The target is a type II toxin-antitoxin system VapC family toxin from Brevundimonas.

Target sequence: MTGYVIDASVFIAGLVEEDQTQTARALLIDAEVSGAVAPGHVLLEVMNGLLMKERRGFIDRAYREEALNRFLGYGLRLDTARQPGAAHRRTMDLADRHGLTVYDAAYLELAQREGLVLGSLDKALRRAALALGVDIAPR

Starting nanobody (VHH), numbered sequentially along the chain: DVQLVESGGGLVQPGGSLRLSCAASESILLFFFLAWYRQGPGEQRELVAVIFNDGSTNYADSVKGRFTISRDNAKNMVYLLMSNLRPEDTAVYYCNRSKNAPWGQGTQVTVSS

The predicted pose of the binder on its target:
């Protein structure tokens, strides 16, 4: 399988102008070409990130709504087929070993399980991925 | 249910220019980006140019400096101005919001002397 696991940090940077916007957008273009997947909770993380950007005054309500619509229109496959069991235990183990939240560890577990590149701007998550031999983007 | 219709293709000599058009049935402000793709004979479809909602752009290395993507939000149009065309630019050109969205008919560009 080819493609990327993309976390909320990349989407927020691509949707709201900041220092890493160009880097995030380049990654989102590459993921458009090769495939983009994320755990289902990415939806809530992006929604919350946009809400916080508005509340802190970085964007207004109209921009927030447009950004959310743009996110929802991006061709992202959600990893939703789950039985309670091994994947959840792997996620907890990764979180414990690498000092991550279980929410962050779920991205890493998905990337490892599917053999995909992890797309993230989060330093702790990127460091954990490299320790496991999971390729990261951007480099 | 958004319809994207490509037009403006044709036969042109090497070094020539063409402008392709992409007409959207809904506001193009709804999309994170719109892009031009192309598929040459016997080749896979490739991304050529991207324009984001704020007007920022990205280009494949093979077309940088020769192609310009632009948008007209009021008319719901996206354009691809192709200059200094080469035989290797021969392809069917498609406009789309994602490779996973339905493809239109495309518009044929043929560069031949």
């Amino acid at each position: 399988m080819t493609g990327y696991v993309i976390d909320a940090s990349v989407f927020i940077a691509g949707l709201v102008e900041e220092d890493q916007t160009q880097t995030a957008r380049a990654l989102l273009i590459d993921a458009e070409v090769s495939g983009a997947v994320a755990p289902g909770h990415v939806l809530l993380e992006v929604m919350n990130g946009l809400l916080m950007k508005e509340r802190r005054g970085f964007i207004d309500r109209a921009y927030r709504e447009e950004a959310l619509n743009r996110f929802l229109g991006y061709g992202l496959r959600l990893d939703t087929a789950r039985q309670p069991g091994a994947a959840h235990r792997r996620t907890m183990d990764l979180a414990d070993r690498h000092g991550l939240t279980v929410y962050d560890a779920a991205y890493l577990e998905l990337a490892q399980r599917e053999g995909l590149v992890l797309g993230s701007l989060d330093k702790a998550l990127r460091r954990a991925a490299l320790a496991l031999g999971v390729d990261i983007a951007p480099r | 249910d958004v319809q994207l219709v490509e037009s403006g293709g044709g036969l042109v000599q090497p070094g020539g220019s063409l402008r392709l058009s992409c007409a959207a049935s809904e506001s193009i402000l709804l999309f994170f980006f719109l892009a031009w793709y192309r598929q040459g004979p016997g080749e896979q479809r490739e991304l050529v140019a991207v324009i984001f909602n704020d007007g920022s752009t990205n280009y494949a290395d093979s077309v940088k400096g020769r192609f310009t993507i632009s948008r007209d939000n009021a008319k719901n149009m996206v354009y691809l101005l192709m200059s200094n065309l080469r035989p290797e630019d021969t392809a069917v050109y498609y406009c789309n919001r994602s490779k996973n969205a339905p493809w239109g008919q495309g518009t044929q560009v043929t560069v031949s002397s």

All structures and outcomes here are computed predictions, untested by experiment.

## Round 1: F33L

In the starting design, our first parent, Phe33 of CDR1 rests against the target's Glu32 and Tyr74. F33L replaces its ring with a smaller, branched side chain.

The binder bearing F33L is predicted to engage the target far less tightly than the parent does. It has no reliable bound position, suggesting that this interface depends on the ring's broad surface. We discard the mutation.

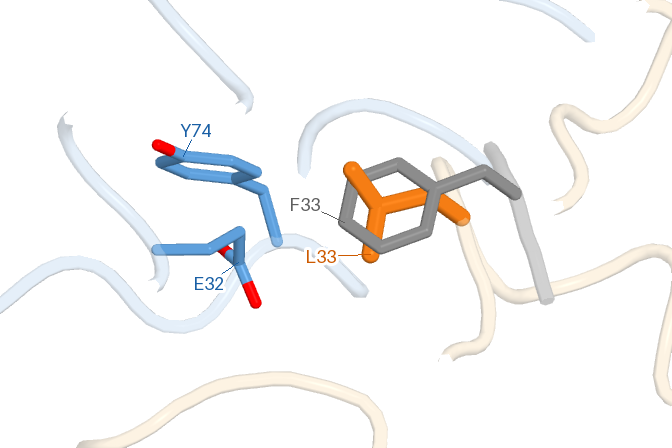
F33L beside target Glu32 and Tyr74, with the old side chain in gray, the new one in orange and target residues in blue. In every panel, a dashed line is a polar contact in that particular model; some don't hold up in repeat predictions, and the text doesn't count them.

## Round 2: F33H and K99Y

F33H puts a polar ring in place of the same phenylalanine. K99Y replaces CDR3's Lys99, which lies against target Glu32 and Val33 and forms backbone-mediated hydrogen bonds with both.

The pair is a large predicted loss for binding, and the binder's placement becomes uncertain. Poorer packing or the removal of a positive charge near Glu32 could be responsible. The parent stays.

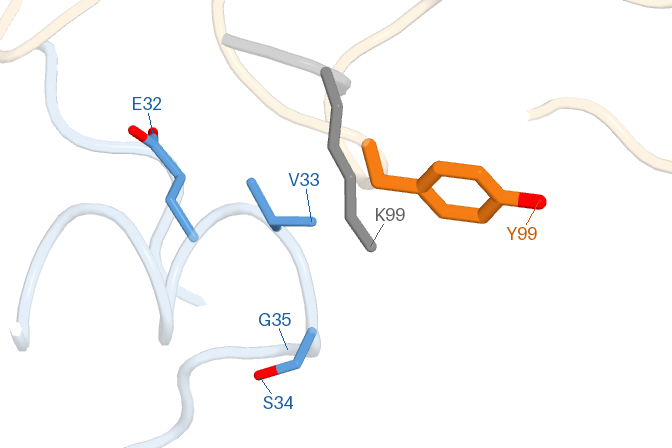
K99Y with target Glu32, Val33, Ser34 and Gly35.

## Round 3: F32E, F52D and D54Q

CDR1's Phe32 nestles among target Gly14, Leu15, Leu28 and Arg70. In CDR2, Phe52 covers target Arg25 and Ile29, while Asp54 forms a salt bridge with that arginine.

Assuming the binder acquires F32E, F52D and D54Q, the complex is expected to be much less stable. No dependable arrangement emerges. Burying acids in place of aromatic rings is generally costly, and glutamine cannot preserve a salt bridge, so any of these could contribute. We keep none.

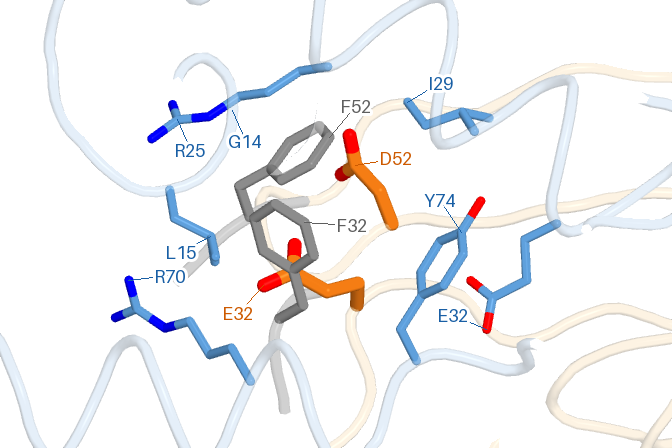
F32E and F52D among target residues including Leu15, Arg25, Ile29 and Arg70.

## Round 4: L30F

Leu30 in CDR1 only grazes target Asn69 and Arg70. L30F enlarges it to an aromatic residue.

The L30F variant is predicted to bind about as well as the parent. The ring merely brushes Arg70, probably burying too little surface to matter. The parent is unchanged.

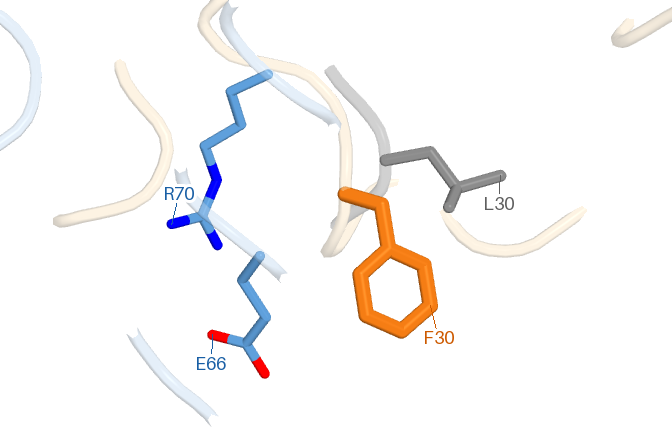
L30F near target Glu66 and Arg70.

## Round 5: F32G

F32G removes the binder side chain that sits among target Gly14, Leu15, Leu28 and Arg70.

In the prediction, the binder bearing F32G holds the target far less tightly than the parent does, and it cannot be placed with confidence. Glycine probably leaves this largely nonpolar patch unfilled and may also loosen CDR1. We keep Phe32.

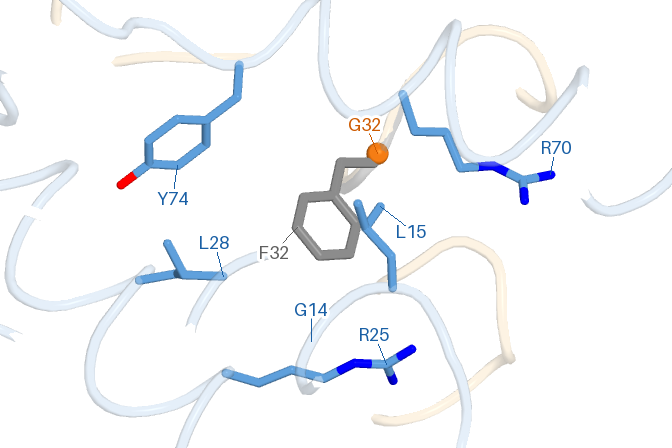
F32G laid onto the parent's pose, near target Gly14, Leu15, Leu28 and Arg70.

## Round 6: F32G, N53D and D54Y

F32G now comes with two CDR2 mutations. N53D gives a negative charge to a residue lying against target Arg70, and D54Y replaces the salt-bridge partner of target Arg25.

The combination is a large computed loss for binding, with no trustworthy bound structure. Any attraction between the new aspartate and Arg70 seems insufficient to offset the other changes. The parent stays.

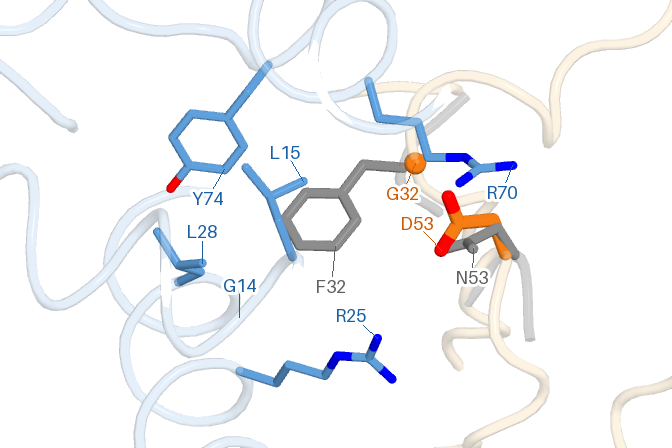
F32G and N53D laid onto the parent's pose, near target Leu15, Arg25, Leu28 and Arg70.

## Round 7: F52W

The binder's Phe52 lies across target Arg25 and Ile29. F52W keeps the position aromatic while extending its ring system.

With F52W, the complex is expected to be much more stable. Trp52 touches the same residues, and its broader indole probably covers the isoleucine and the long arginine side chain more fully. The gain comes even though binder Ser98 loses a hydrogen bond to target Glu32 and binder Lys99 stops packing against target Val33. This variant becomes the parent.

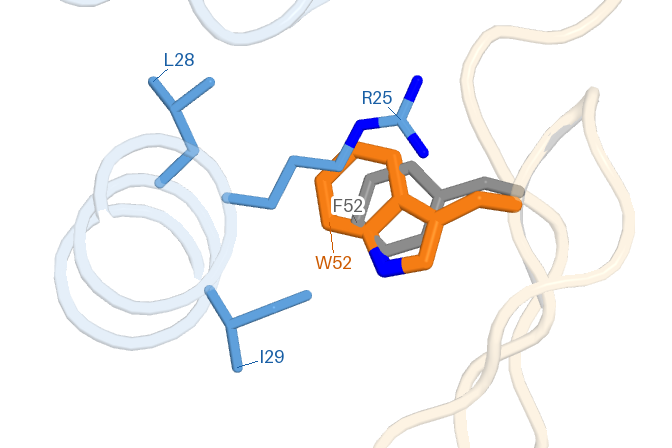
F52W against target Arg25, Leu28 and Ile29.

## Round 8: F32I and F33L

In this parent, Phe32 also reaches target Tyr74, while Phe33 still meets target Glu32 and Tyr74. F32I and F33L make both CDR1 residues aliphatic.

The double variant is predicted to bind far worse, and its position on the target is unresolved. Hydrophobic character alone seems insufficient here, so size and shape probably matter too. We discard both mutations.

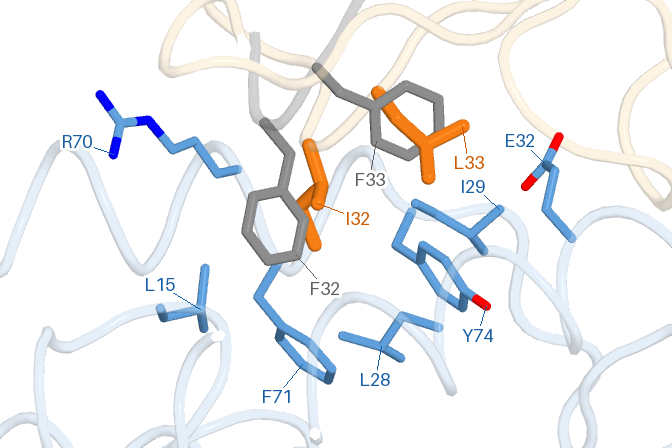
F32I and F33L among target residues including Leu15, Leu28, Glu32 and Tyr74.

## Round 9: L30N and S56V

L30N makes the binder's Leu30, which skims target Arg70, polar. S56V removes a CDR2 hydroxyl at Ser56, a residue hydrogen-bonded to target Arg25.

The binder bearing both is modelled as engaging the target more tightly than the parent does. Asn30 makes only glancing contact with target Asn69 and Arg70, as does Val56 with Arg25, and the hydrogen bond is gone. These contacts do not explain the improvement. The mutations enter the parent together.

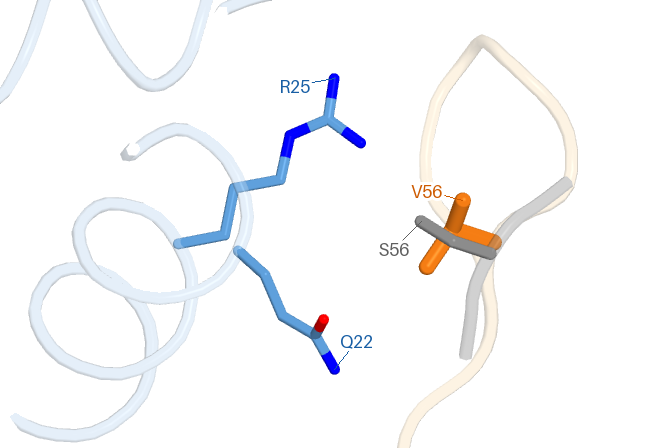
S56V near target Gln22 and Arg25.

## Round 10: K99R

The binder's Lys99 leans on target Glu32 and hydrogen-bonds to the backbone there and at Val33. K99R keeps the positive charge but spreads it over a flat guanidinium group.

K99R is predicted to be roughly binding-neutral. Arg99 retains only the hydrogen bond from its own backbone to Glu32, an interaction that needs no particular side chain. That bond and the conserved charge may be enough. The parent keeps lysine.

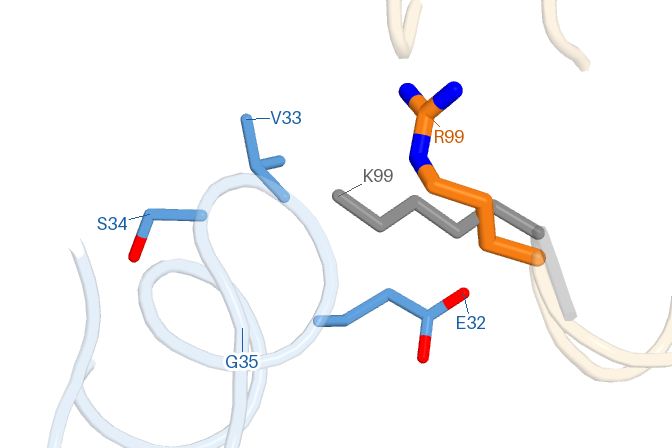
K99R beside target Glu32, Val33, Ser34 and Gly35.

## Round 11: F33L, N58F and K99R

F33L shrinks the binder residue against target Glu32 and Tyr74, and K99R alters the one beside target Glu32 and Val33. They are joined by N58F in CDR2, where Asn58 touches target Ile29.

Once the binder acquires all three, the complex is expected to be more stable. Leu33 keeps only the Tyr74 contact, and Phe58 offers Ile29 a nonpolar partner. Arg99 lies along target Glu32 and Gly35 and hydrogen-bonds to the backbone of Val33 and Ser34. Elsewhere in CDR3, Arg97 gains a hydrogen bond to the backbone of target Gly73, while Ser98 settles against Tyr74 and bonds to its backbone.

Alone, F33L was strongly unfavorable in an earlier parent and K99R was neutral. Better packing on Ile29 and a more engaged CDR3 may now make the Phe33 ring dispensable, though no single mutation can take the credit. All three are carried forward.

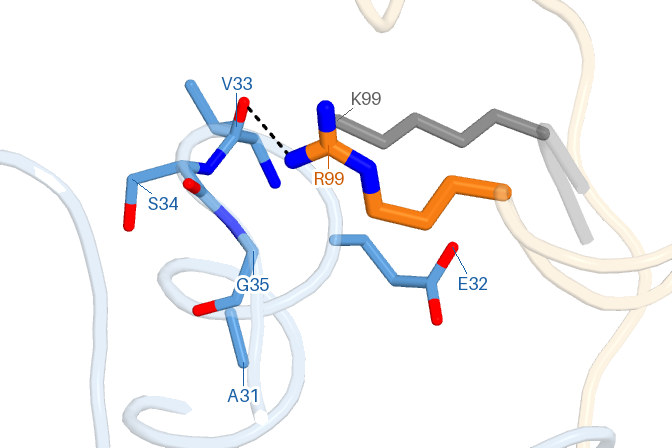
K99R alongside the target stretch from Ala31 to Gly35.

## Round 12: F32L, N53D and D54K

F32L trims the binder's ring in the target patch around Leu15 and Leu28, and N53D adds an acid beside target Arg70. D54K reverses the charge of Asp54, which pairs with target Arg25 but also sits near target Glu17.

This variant binds far worse in the prediction, with no well-defined complex. Lysine might suit Glu17, but it would repel Arg25. That is a plausible cause, although the other mutations may contribute. The parent stays.

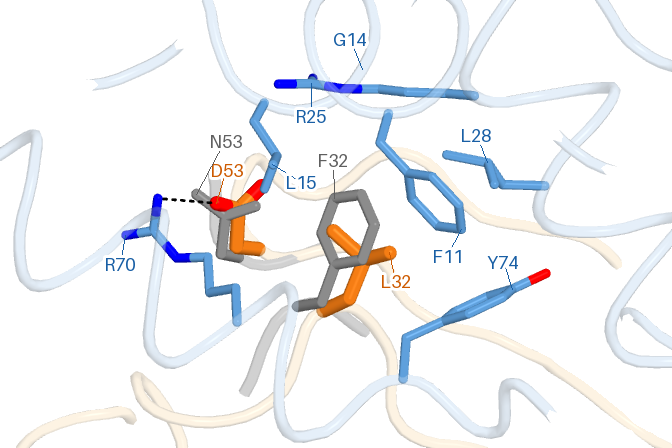
F32L and N53D among target residues including Leu15, Arg25, Leu28 and Arg70.

## Round 13: L33P

The binder's Leu33 rests on target Tyr74. L33P substitutes a residue whose side chain loops back onto its backbone.

The binder bearing L33P is predicted to engage far less tightly than the parent does, and no reliable placement is found. Proline restricts the backbone and lacks an amide hydrogen, so it may distort the end of CDR1 next to Phe32. We keep leucine.

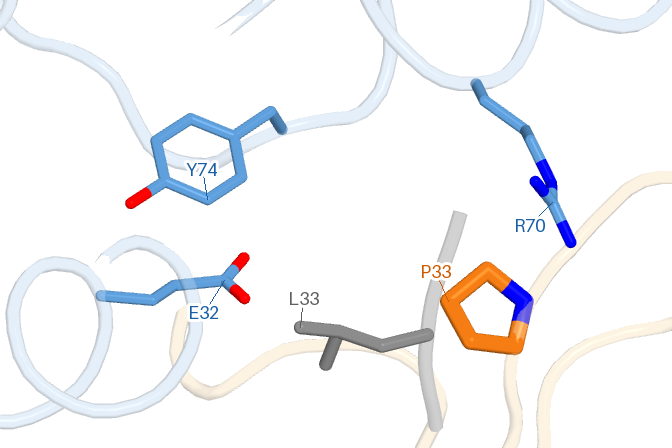
L33P with target Glu32, Arg70 and Tyr74.

## Round 14: L29D, F32L and N53S

All three binder positions meet target Arg70: CDR1's Leu29 through a backbone hydrogen bond, and Phe32 and Asn53 through packing. L29D adds an acid, while F32L and N53S shrink their side chains.

The set is computed to be about neutral for binding. Asp29 preserves the backbone bond and Ser53 still touches Arg70, but Leu32 reaches only target Leu15 and Arg70. Binder Ser98 gains a hydrogen bond to the backbone of target Gly75, and binder Asp54 is no longer close to target Glu17. These shifts may offset the reduced packing. Leucine is thus tolerated at position 32 in this combination, but the parent stays.

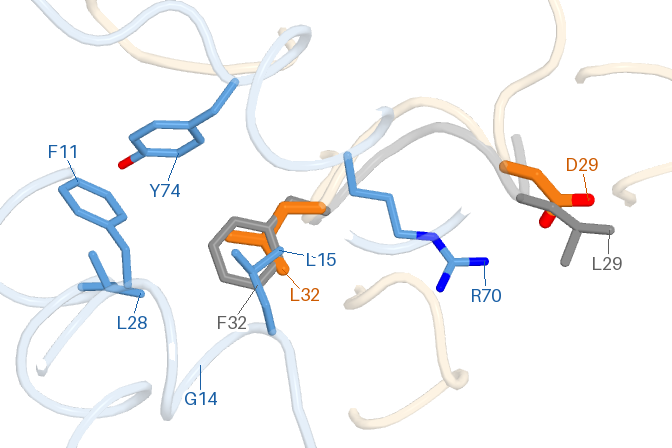
F32L and L29D with target residues including Leu15, Leu28, Arg70 and Tyr74.

## Round 15: N100V

Asn100 in CDR3 hydrogen-bonds to the backbone of target Gly75. N100V swaps its amide for a nonpolar branch.

Assuming the binder acquires N100V, the modelled complex is about as stable as before. Val100 presses against target Gly75 and Leu76. Binder Ser98 moves its hydrogen bond from the backbone of target Tyr74 to that of Gly75 and packs there, while binder Asn53 gains a hydrogen bond to target Arg25. The exchange appears even, and we keep Asn100.

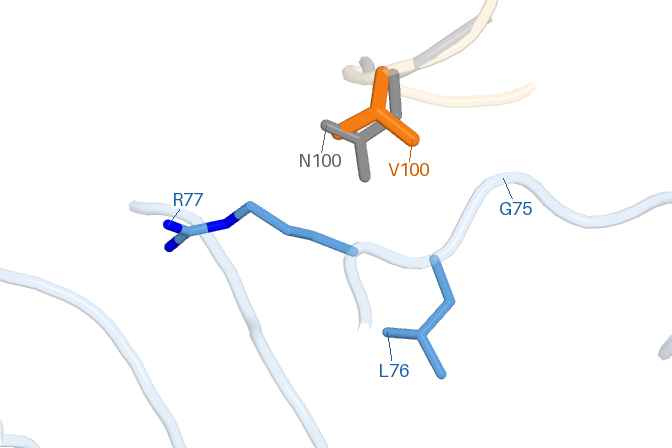
N100V beside target Gly75, Leu76 and Arg77.

## Round 16: D54H

The binder's Asp54 sits near both an opposite charge, target Arg25, and a like charge, target Glu17. D54H substitutes a mostly neutral ring.

The D54H variant is predicted to bind far worse, and its bound position is uncertain. This single mutation suggests that the salt bridge outweighs any repulsion from Glu17, although histidine's bulk could also interfere. Asp54 stays.

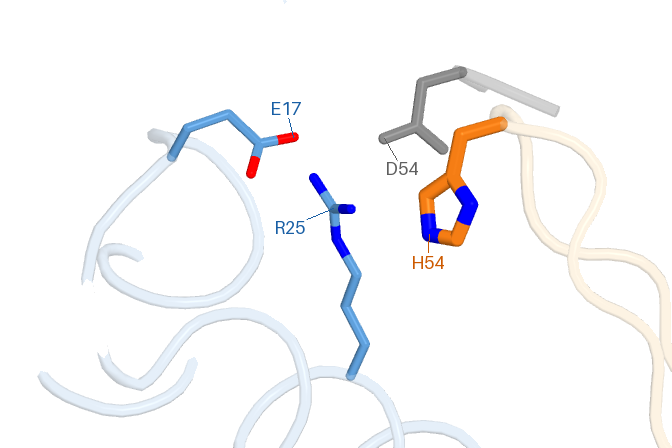
D54H with target Glu17 and Arg25.

## What the predictions favor

The best design overall is the round 11 variant. It carries L30N, F33L, F52W, S56V, N58F and K99R, has a confidently modelled interface, and is predicted to bind far better than the starting nanobody.

Final sequence: DVQLVESGGGLVQPGGSLRLSCAASESILNFFLLAWYRQGPGEQRELVAVIWNDGVTFYADSVKGRFTISRDNAKNMVYLLMSNLRPEDTAVYYCNRSRNAPWGQGTQVTVSS

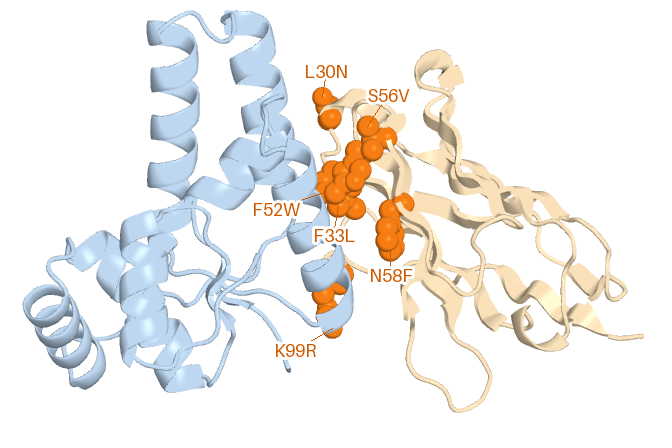
The whole final complex, with the target in pale blue, the binder in pale orange and side chains that differ from the start as orange spheres.

The predictions favor aromatic side chains against the target's helices. Binder Trp52, over target Arg25, Leu28 and Ile29, is the clearest individual gain, and Phe58 joins it on Ile29 as part of a favorable combination. Binder Phe32 fills the patch formed by target Gly14, Leu15, Leu28, Arg70 and Tyr74. Binder position 33 suits a hydrophobic residue against Tyr74, with leucine accepted only in designs that also carry Phe58 and Arg99.

Around this core, they favor an acid at binder position 54 to pair with target Arg25, and lysine or arginine at 99 near target Glu32. CDR3's Arg97, Ser98 and Asn100 hydrogen-bond to the target backbone from Gly73 to Gly75, though valine also serves at 100. In the framework, the unmutated Tyr37 hydrogen-bonds to target Glu32 and Leu47 covers target Val33. Binder position 30 is peripheral and accepts varied chemistry.

The predictions argue against glycine at binder position 32, proline at 33 and giving up the Asp54 salt bridge. On the weaker evidence of combined mutations, they also disfavor acids in place of the rings at 32 and 52.